Designing a minibinder for a TIGR00725 family protein

The target is a TIGR00725 family protein from an Armatimonadota bacterium.

Target sequence: MRRRLIGVVGSSRGTEAQLRLAYEVGQLLAQRGAVLLCGGTTGVMQAAAQGAREAGGLTIGIMPGANAYESPPNEFIEIALFTGMREGRNYLIACASEGLIAIGGGYGTLSEIALGLRMGKPVVLLDSWQFHIAGEPVEVLTAHNAHEAVELLWQRLPHQP

Starting binder: MKKKLSEEEIERHERLAERMMEAFDNGELDLDSVPETFPDAPGYMIALLFLLRLALRNGDEEKVARVRAMIEEANEAAARQ

Predicted structure:
Amino acid sequence: MRRRLIGVVGSSRGTEAQLRLAYEVGQLLAQRGAVLLCGGTTGVMQAAAQGAREAGGLTIGIMPGANAYESPPNEFIEIALFTGMREGRNYLIACASEGLIAIGGGYGTLSEIALGLRMGKPVVLLDSWQFHIAGEPVEVLTAHNAHEAVELLWQRLPHQP
Amino acid sequence: MKKKLSEEEIERHERLAERMMEAFDNGELDLDSVPETFPDAPGYMIALLFLLRLALRNGDEEKVARVRAMIEEANEAAARQ
């Protein structure tokens, strides 16, 4: 079965609303046969991994630490890669993902949004950052619920041969 | 949380990932060559990530299982350090 890697990025802490959005996104991604890719720790990452795992999807965590002691993966990560790269792993998440859904704020999330956009990947914002340059808004795909986020992303994913 | 990586360290990781993507596109990266070409983390893990991604995209479940086994072995070895 052919499966796409889709990144879900967000804070290791999140509001209850953001965690519910993350859970739903993970569930919907798994239902579309996608593999969830995330930073593997807590908050948005954990909620998304939970949603994906409970829907029967595969979950991959790109861990910041060199081993499970340094950065224990959340219980919903099926495949953990211990890189030791700490915040440098954000580049890997953006690079390996075929598309990204960003939930909530935080500078780690901002960096992954920026990297994904620079790499030409589809990035959908969900209860997340808004951007202005010199007072002018910068348009980035923005969703208002989990279903819309996944639908917008799918419309923009590269067509598989 | 841990101390942030320096800008130099971040650039090094970015260049490593770019080199691996290039090796992948050129057909130079495969499961048999990973231990010799990228013997240490983070390079080893980056290579396995992209090989796993390829196997998943191709629906090659045998290769998925092989890469997962290599990841698990590496994780166990890292735990002994």

All structures and changes in binding described here are computed predictions, and none has been checked by measurement.

1. Is there any binding benefit from L56V with I71L? None: the pair is a large predicted liability. In the baseline, the best design so far, binder L56 on helix 3 nestles against target R3, L5, V35 and L58 and shares a backbone hydrogen bond with R3. Binder I71, on helix 4, rests on target I79 and L81. The candidate cannot be placed reliably on the target. Valine's shorter reach may matter, but either substitution could be responsible.

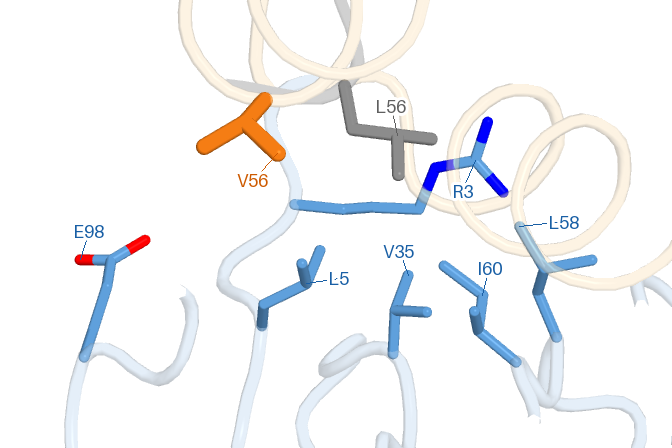
L56V overlaid on the baseline pose near target R3, L5, V35 and L58, with the old side chain gray, the new one orange and target residues blue. Each close-up shows one of several predicted models, with close polar atoms joined by dashes; only those that persist from model to model count as bonds in the text.

2. With R53Y and L56R, does the binder become less sticky toward the target? Yes, far less sticky, as modelled. Binder R53 lies against target L5 and A96 and hydrogen-bonds to the A96 backbone. No trustworthy pose emerges, but a rigid ring may be a poor stand-in for that flexible arm, and arginine at 56 would bring charge into a largely hydrophobic patch beside target R3.

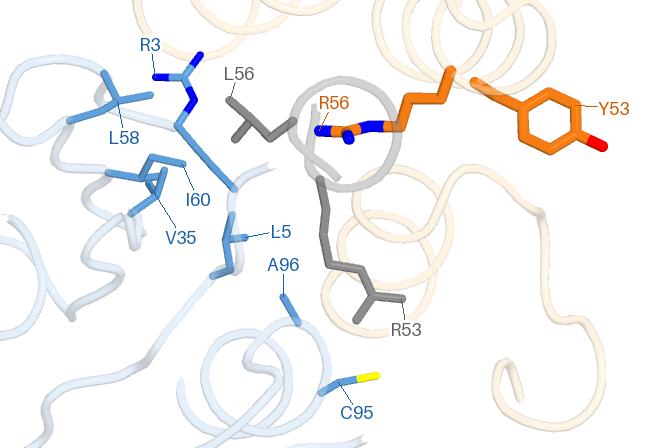
R53Y and L56R overlaid on the baseline pose near target R3, L5, V35 and A96.

3. What is the expected affinity change for L49Y with R68A? A large decrease. Binder L49, on helix 3, sits among the nonpolar target residues I62, L81 and A96, while R68 on helix 4 lies along target I79 and forms a salt bridge with E78. The candidate's placement is uncertain. Tyrosine adds bulk and a hydroxyl at the first site, and alanine cannot supply the salt bridge at the second.

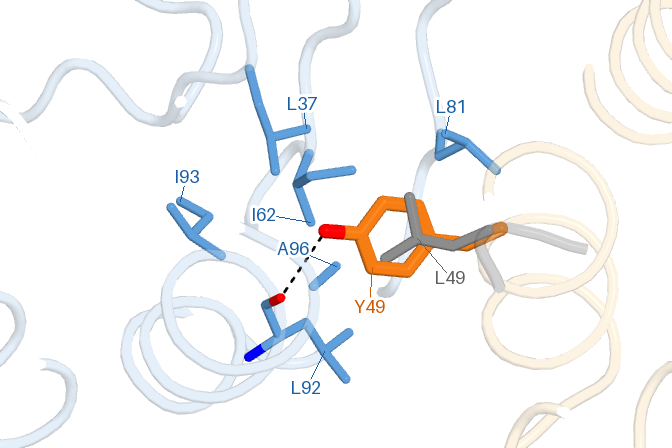
L49Y with target I62, L81, L92 and A96.

4. How would you characterise the binding outcome of K2D with F50Y? Predicted binding is essentially unchanged, so the baseline stays. Binder K2, in the opening loop, lies against the like-charged target R86, which aspartate only grazes. Binder F50 covers target C95 and A96, whereas tyrosine holds no steady contact, and the hydrogen bond from binder E18 to target Y91 disappears. Relieved repulsion might offset these losses, or both substitutions might be mild.

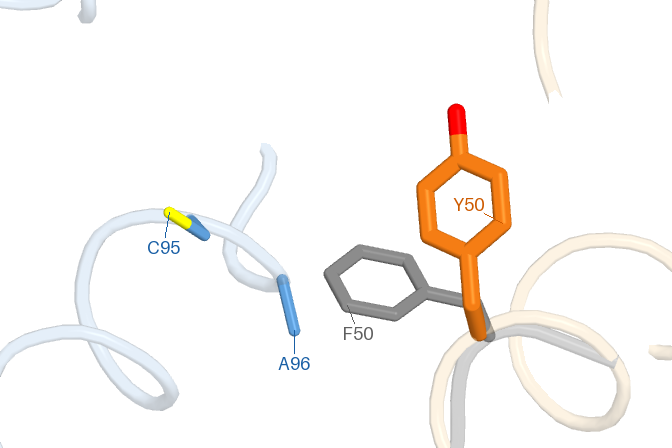
F50Y beside target C95 and A96.

5. Does binding benefit from R68Q with N75E? No, the pair is a serious liability in the prediction. Binder Q68 still touches target I79 but loses the salt bridge and packing with E78. Farther along helix 4, E75 keeps asparagine's contact with target F82 but not its hydrogen bond to the A80 backbone, plausibly because a carboxylate has no hydrogen to donate. Binder L56 also slips off target L5.

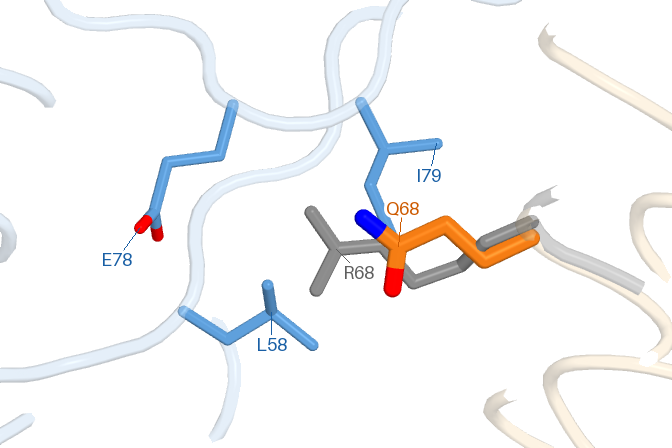
R68Q near target L58, E78 and I79.

6. Do K2D and L49K make the binder less sticky? Yes, much less by prediction, with no dependable pose. K2D was tolerated in candidate 4, so suspicion falls on L49K. It would put a charge where leucine meets target I62, L81 and A96, and burying a charge without a partner is costly.

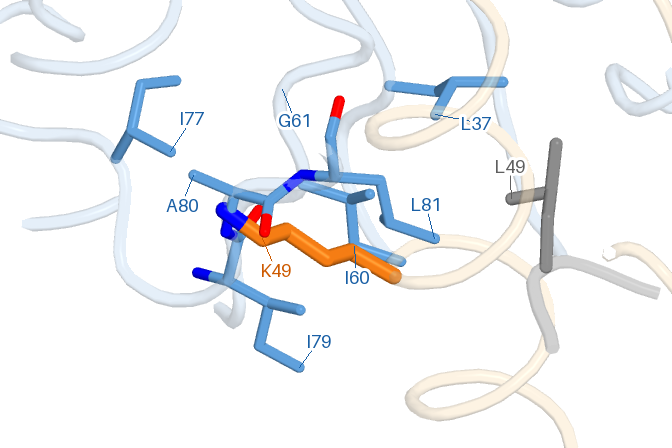
L49K overlaid on the baseline pose near target I60, I79 and L81.

7. How is affinity expected to change with L56A and E61Y? It falls steeply. Alanine is too short to fill binder L56's place among target L5, V35 and L58, and tyrosine lacks the charge for binder E61's salt bridge to target R3. The complex is poorly defined, perhaps because both substitutions weaken the same end of the interface.

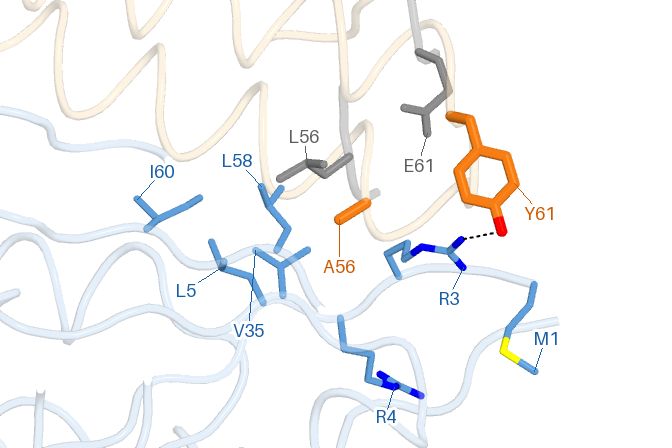
L56A and E61Y with target R3, L5, V35 and L58.

8. How does binding fare with F50K and N75W? It is severely impaired in the model, which finds no convincing pose. Lysine replaces binder F50's nonpolar cover over target C95 and A96 with a charge. Tryptophan puts a bulky ring where N75 hydrogen-bonds to the target A80 backbone. Either could explain the loss.

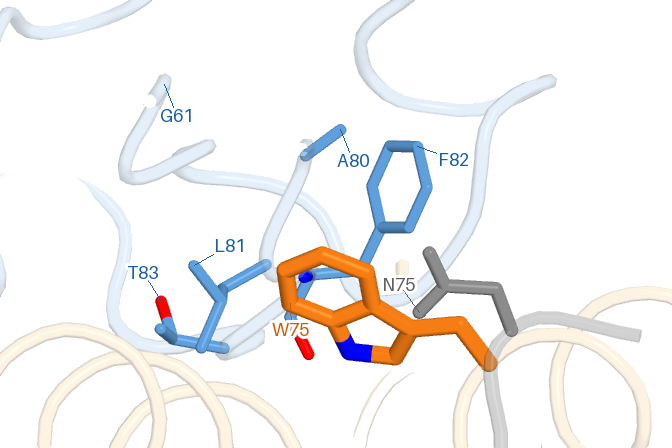
N75W overlaid on the baseline pose near target A80, L81 and F82.

9. Is anything gained from L49Y with R53Y? No, they are a major predicted liability, and the binder's position is unresolved. L49 and R53 lie one helical turn apart and both touch target A96, so two rings here may crowd the surface. Each substitution has already appeared in a poor candidate, though neither alone.

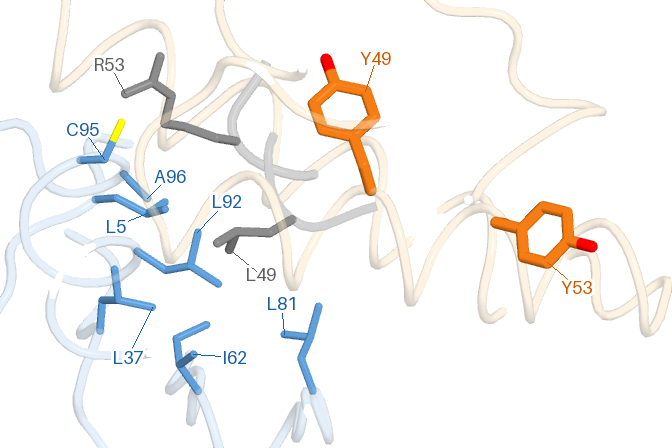
L49Y and R53Y overlaid on the baseline pose near target L5, I62, L81 and A96.

10. With L49K and A79E, does the binder lose stickiness? Yes, the computed loss is large, again without a reliable pose. Binder A79, on helix 4, only brushes target N67, whereas L49 is central. Lysine at 49 has now fared badly with different partners, which strengthens the inference that the pocket formed by target I62, L81 and A96 rejects charge.

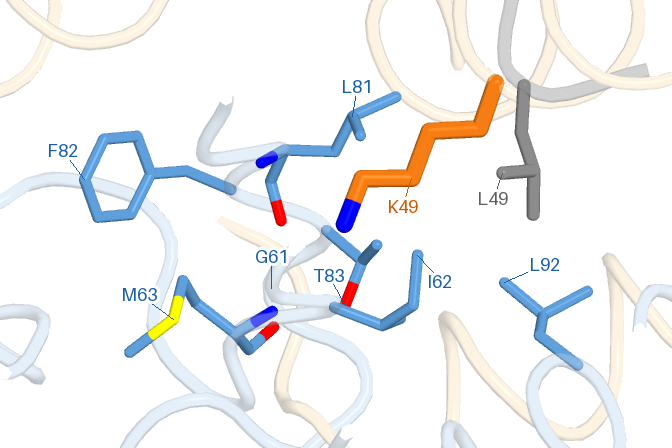
L49K overlaid on the baseline pose near target I62, L81 and L92.

11. What affinity change is expected from H13Y with A65Q? A clear increase, and this candidate becomes the baseline. On binder helix 1, tyrosine rests against target M85, as histidine did, and its larger ring may suit methionine's sulfur-containing side chain better. Position 65, on helix 4, has no steady target contact before or after, and binder A17 loses touch with target Y91. H13Y is the likelier contributor, but is not tested separately.

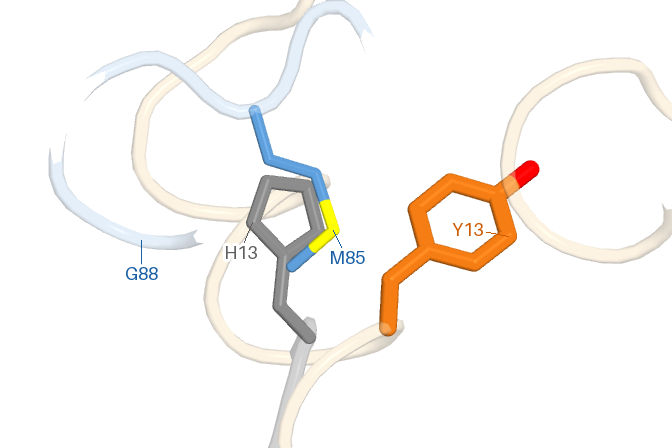
H13Y beside target M85 and G88.

12. How would you describe binding with L48F and L52I? Strongly impaired, according to the prediction. Binder position 48, on helix 3, only skims target L81 with either side chain. L52 sits firmly on target I60 and I79, but isoleucine, branched closer to the backbone, scarcely reaches them. Binder L5 and Y13 also leave target M85, and E14 leaves target Y91, suggesting that a local misfit unsettles distant contacts.

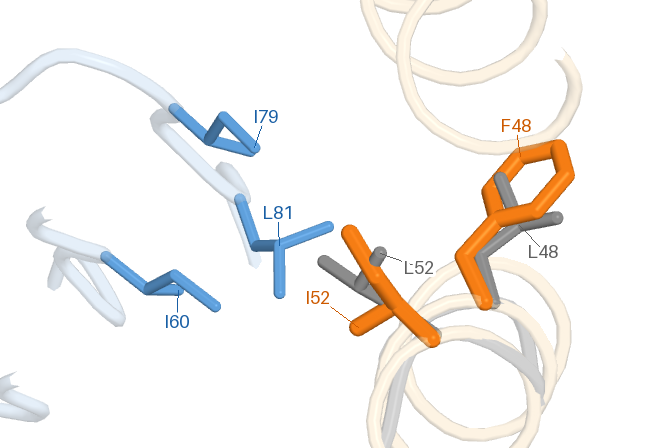
L48F and L52I with target I60, I79 and L81.

13. Is there a binding benefit from L49Y with F50Y? None: the modelled penalty is large. Binder Y49 keeps leucine's partners, adds target L37 and L92, and hydrogen-bonds to the L92 backbone. However, Y50 retains A96 without C95, binder E18 loses target Y91, and binder M21 loses target C95. The larger residue at 49 may fit only at the expense of helix 1, so added local contacts need not mean a better interface.

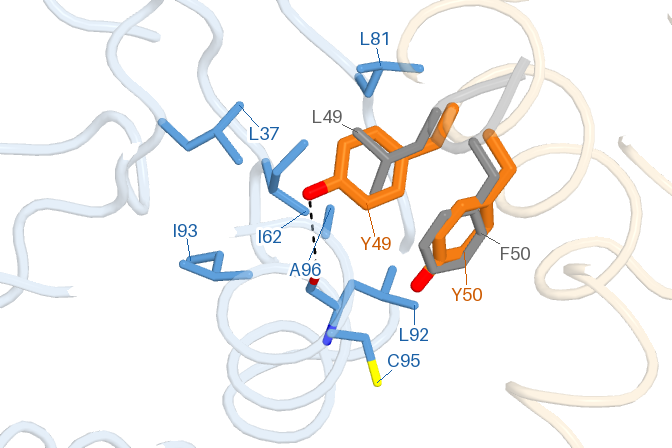
L49Y and F50Y with target L37, I62, L81, L92, C95 and A96.

14. Is the binder less sticky with E61F and A78G? No, it is predicted to be about equally sticky, and the baseline stays. Phenylalanine gives up binder E61's salt bridge to target R3 and finds no lasting contact. On the same helix, A78 grazes target A66 and N67, and glycine grazes only N67. The salt bridge appears dispensable here, which points toward L56A as the larger problem in candidate 7.

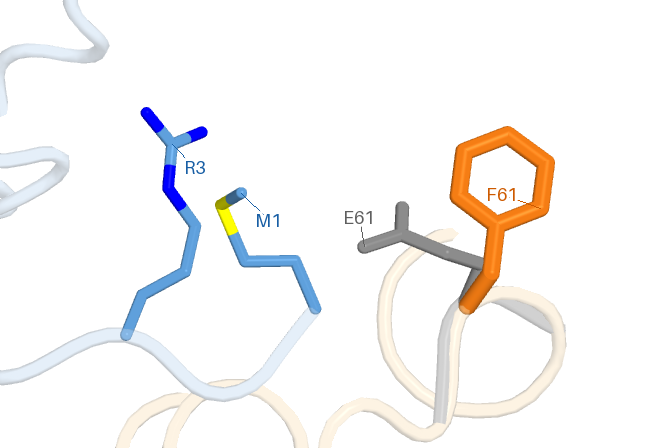
E61F near target M1 and R3.

15. What should happen to affinity with M45L and F50Y? A large decrease is predicted. Binder M45, on helix 3, lies across target L81 and F82, which the shorter, branched leucine hardly touches. Y50 keeps C95 but not A96, binder E18 loses target Y91, and binder L52 loses target I79. Because F50Y was tolerated in candidate 4, M45L is the stronger suspect, although the partner and baseline differed there.

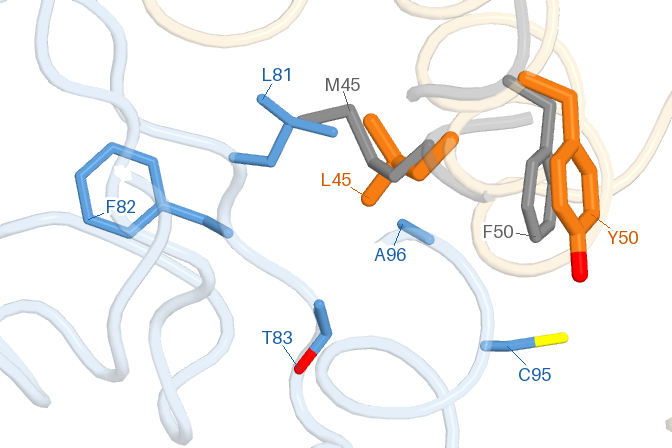
M45L and F50Y with target L81, F82, C95 and A96.

16. How would you characterise binding with M21L and E61V? Greatly impaired, as computed. Binder M21 extends from helix 1 to target C95, and leucine makes only a glancing contact. Valine at 61 loses the salt bridge to target R3, but so did phenylalanine without evident harm. Methionine's reach may therefore matter, though valine's poor fit to helices could also contribute.

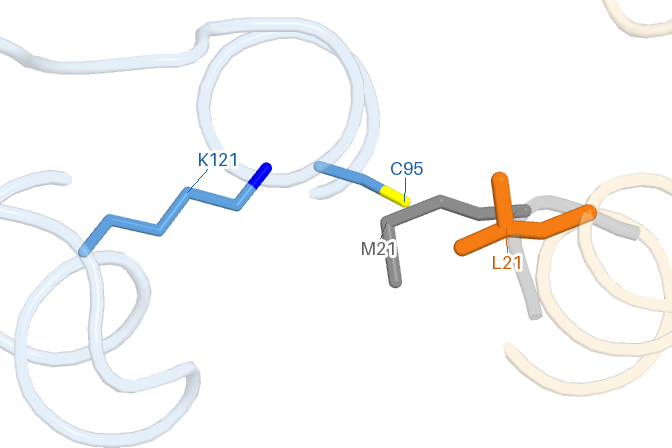
M21L near target C95 and K121.

17. Does binding gain from K2S with I71A? Yes, there is a clear predicted benefit, and this candidate becomes the baseline. Neither lysine nor serine at binder position 2 holds a steady target contact here. Alanine at 71 only brushes target I79, A80 and L81, where isoleucine sat against I79 and L81. Binder M45 gains target T83, while L56 loses target L5 and L58. A smaller residue may let the helices settle differently, but the contacts do not readily explain the gain.

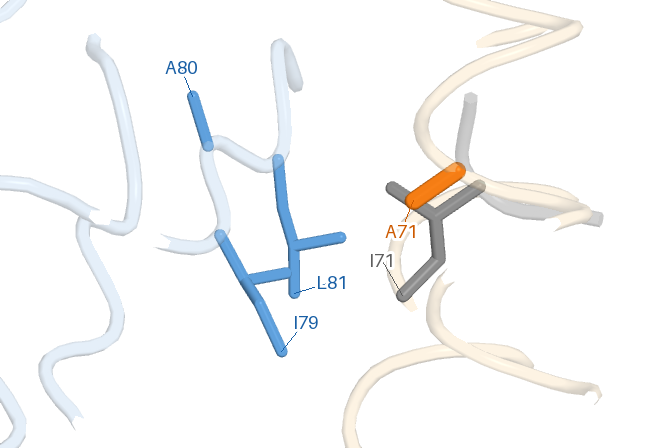
I71A beside target I79, A80 and L81.

18. Do I46Y and A78Y leave the binder less sticky? Yes, far less in the prediction. Binder I46, on helix 3, touches target M85 and L92, but tyrosine keeps only L92, and Y78 loses alanine's faint contacts. The pose shifts: binder L5 loses target M85 and its backbone hydrogen bond to R86, and binder E7 loses its salt bridge to R86. Binder R53 gains a hydrogen bond to the target C95 backbone but approaches the like-charged K121. Added bulk plausibly displaces the binder.

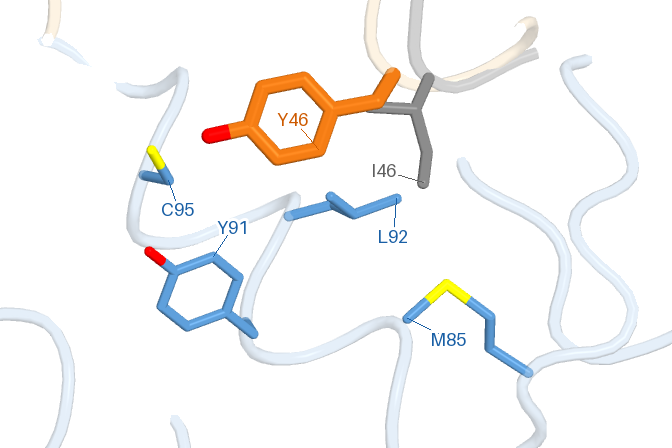
I46Y with target M85, Y91, L92 and C95.

The best design is candidate 17, carrying K2S, H13Y, A65Q and I71A. It has a confidently modelled interface and is predicted to bind far better than the starting binder.

Final binder: MSKKLSEEEIERYERLAERMMEAFDNGELDLDSVPETFPDAPGYMIALLFLLRLALRNGDEEKVQRVRAMAEEANEAAARQ

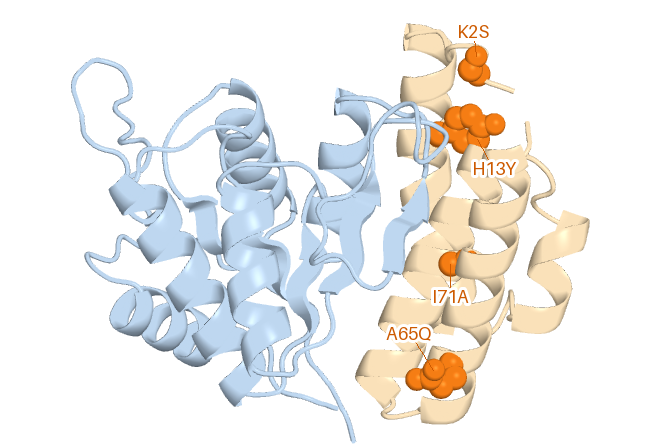
The final complex, with the target pale blue, the binder pale orange and side chains that differ from the start as orange spheres.

The predictions favor a closely fitted hydrophobic face on binder helix 3, though paired substitutions make each preference an inference. Leucines at 49, 52 and 56 cover the target strands bearing I62, L81, I60, I79 and V35. M45 reaches target L81, F82 and T83, I46 meets M85 and L92, F50 covers C95 and A96, and R53 lies along L5 and A96.

Around that core, the models favor tyrosine at binder position 13 against target M85, a long methionine at 21 against C95, and E18 hydrogen-bonded to Y91. On helix 4 they favor R68 paired with target E78 and N75 bonded to the A80 backbone. A small residue suffices at 71, and the salt bridge from 61 appears optional. The changes to avoid are charge at 49, 50 or 56, tyrosine at 46, 49 or 53, and shorter or differently branched side chains at 21, 45, 52 and 56.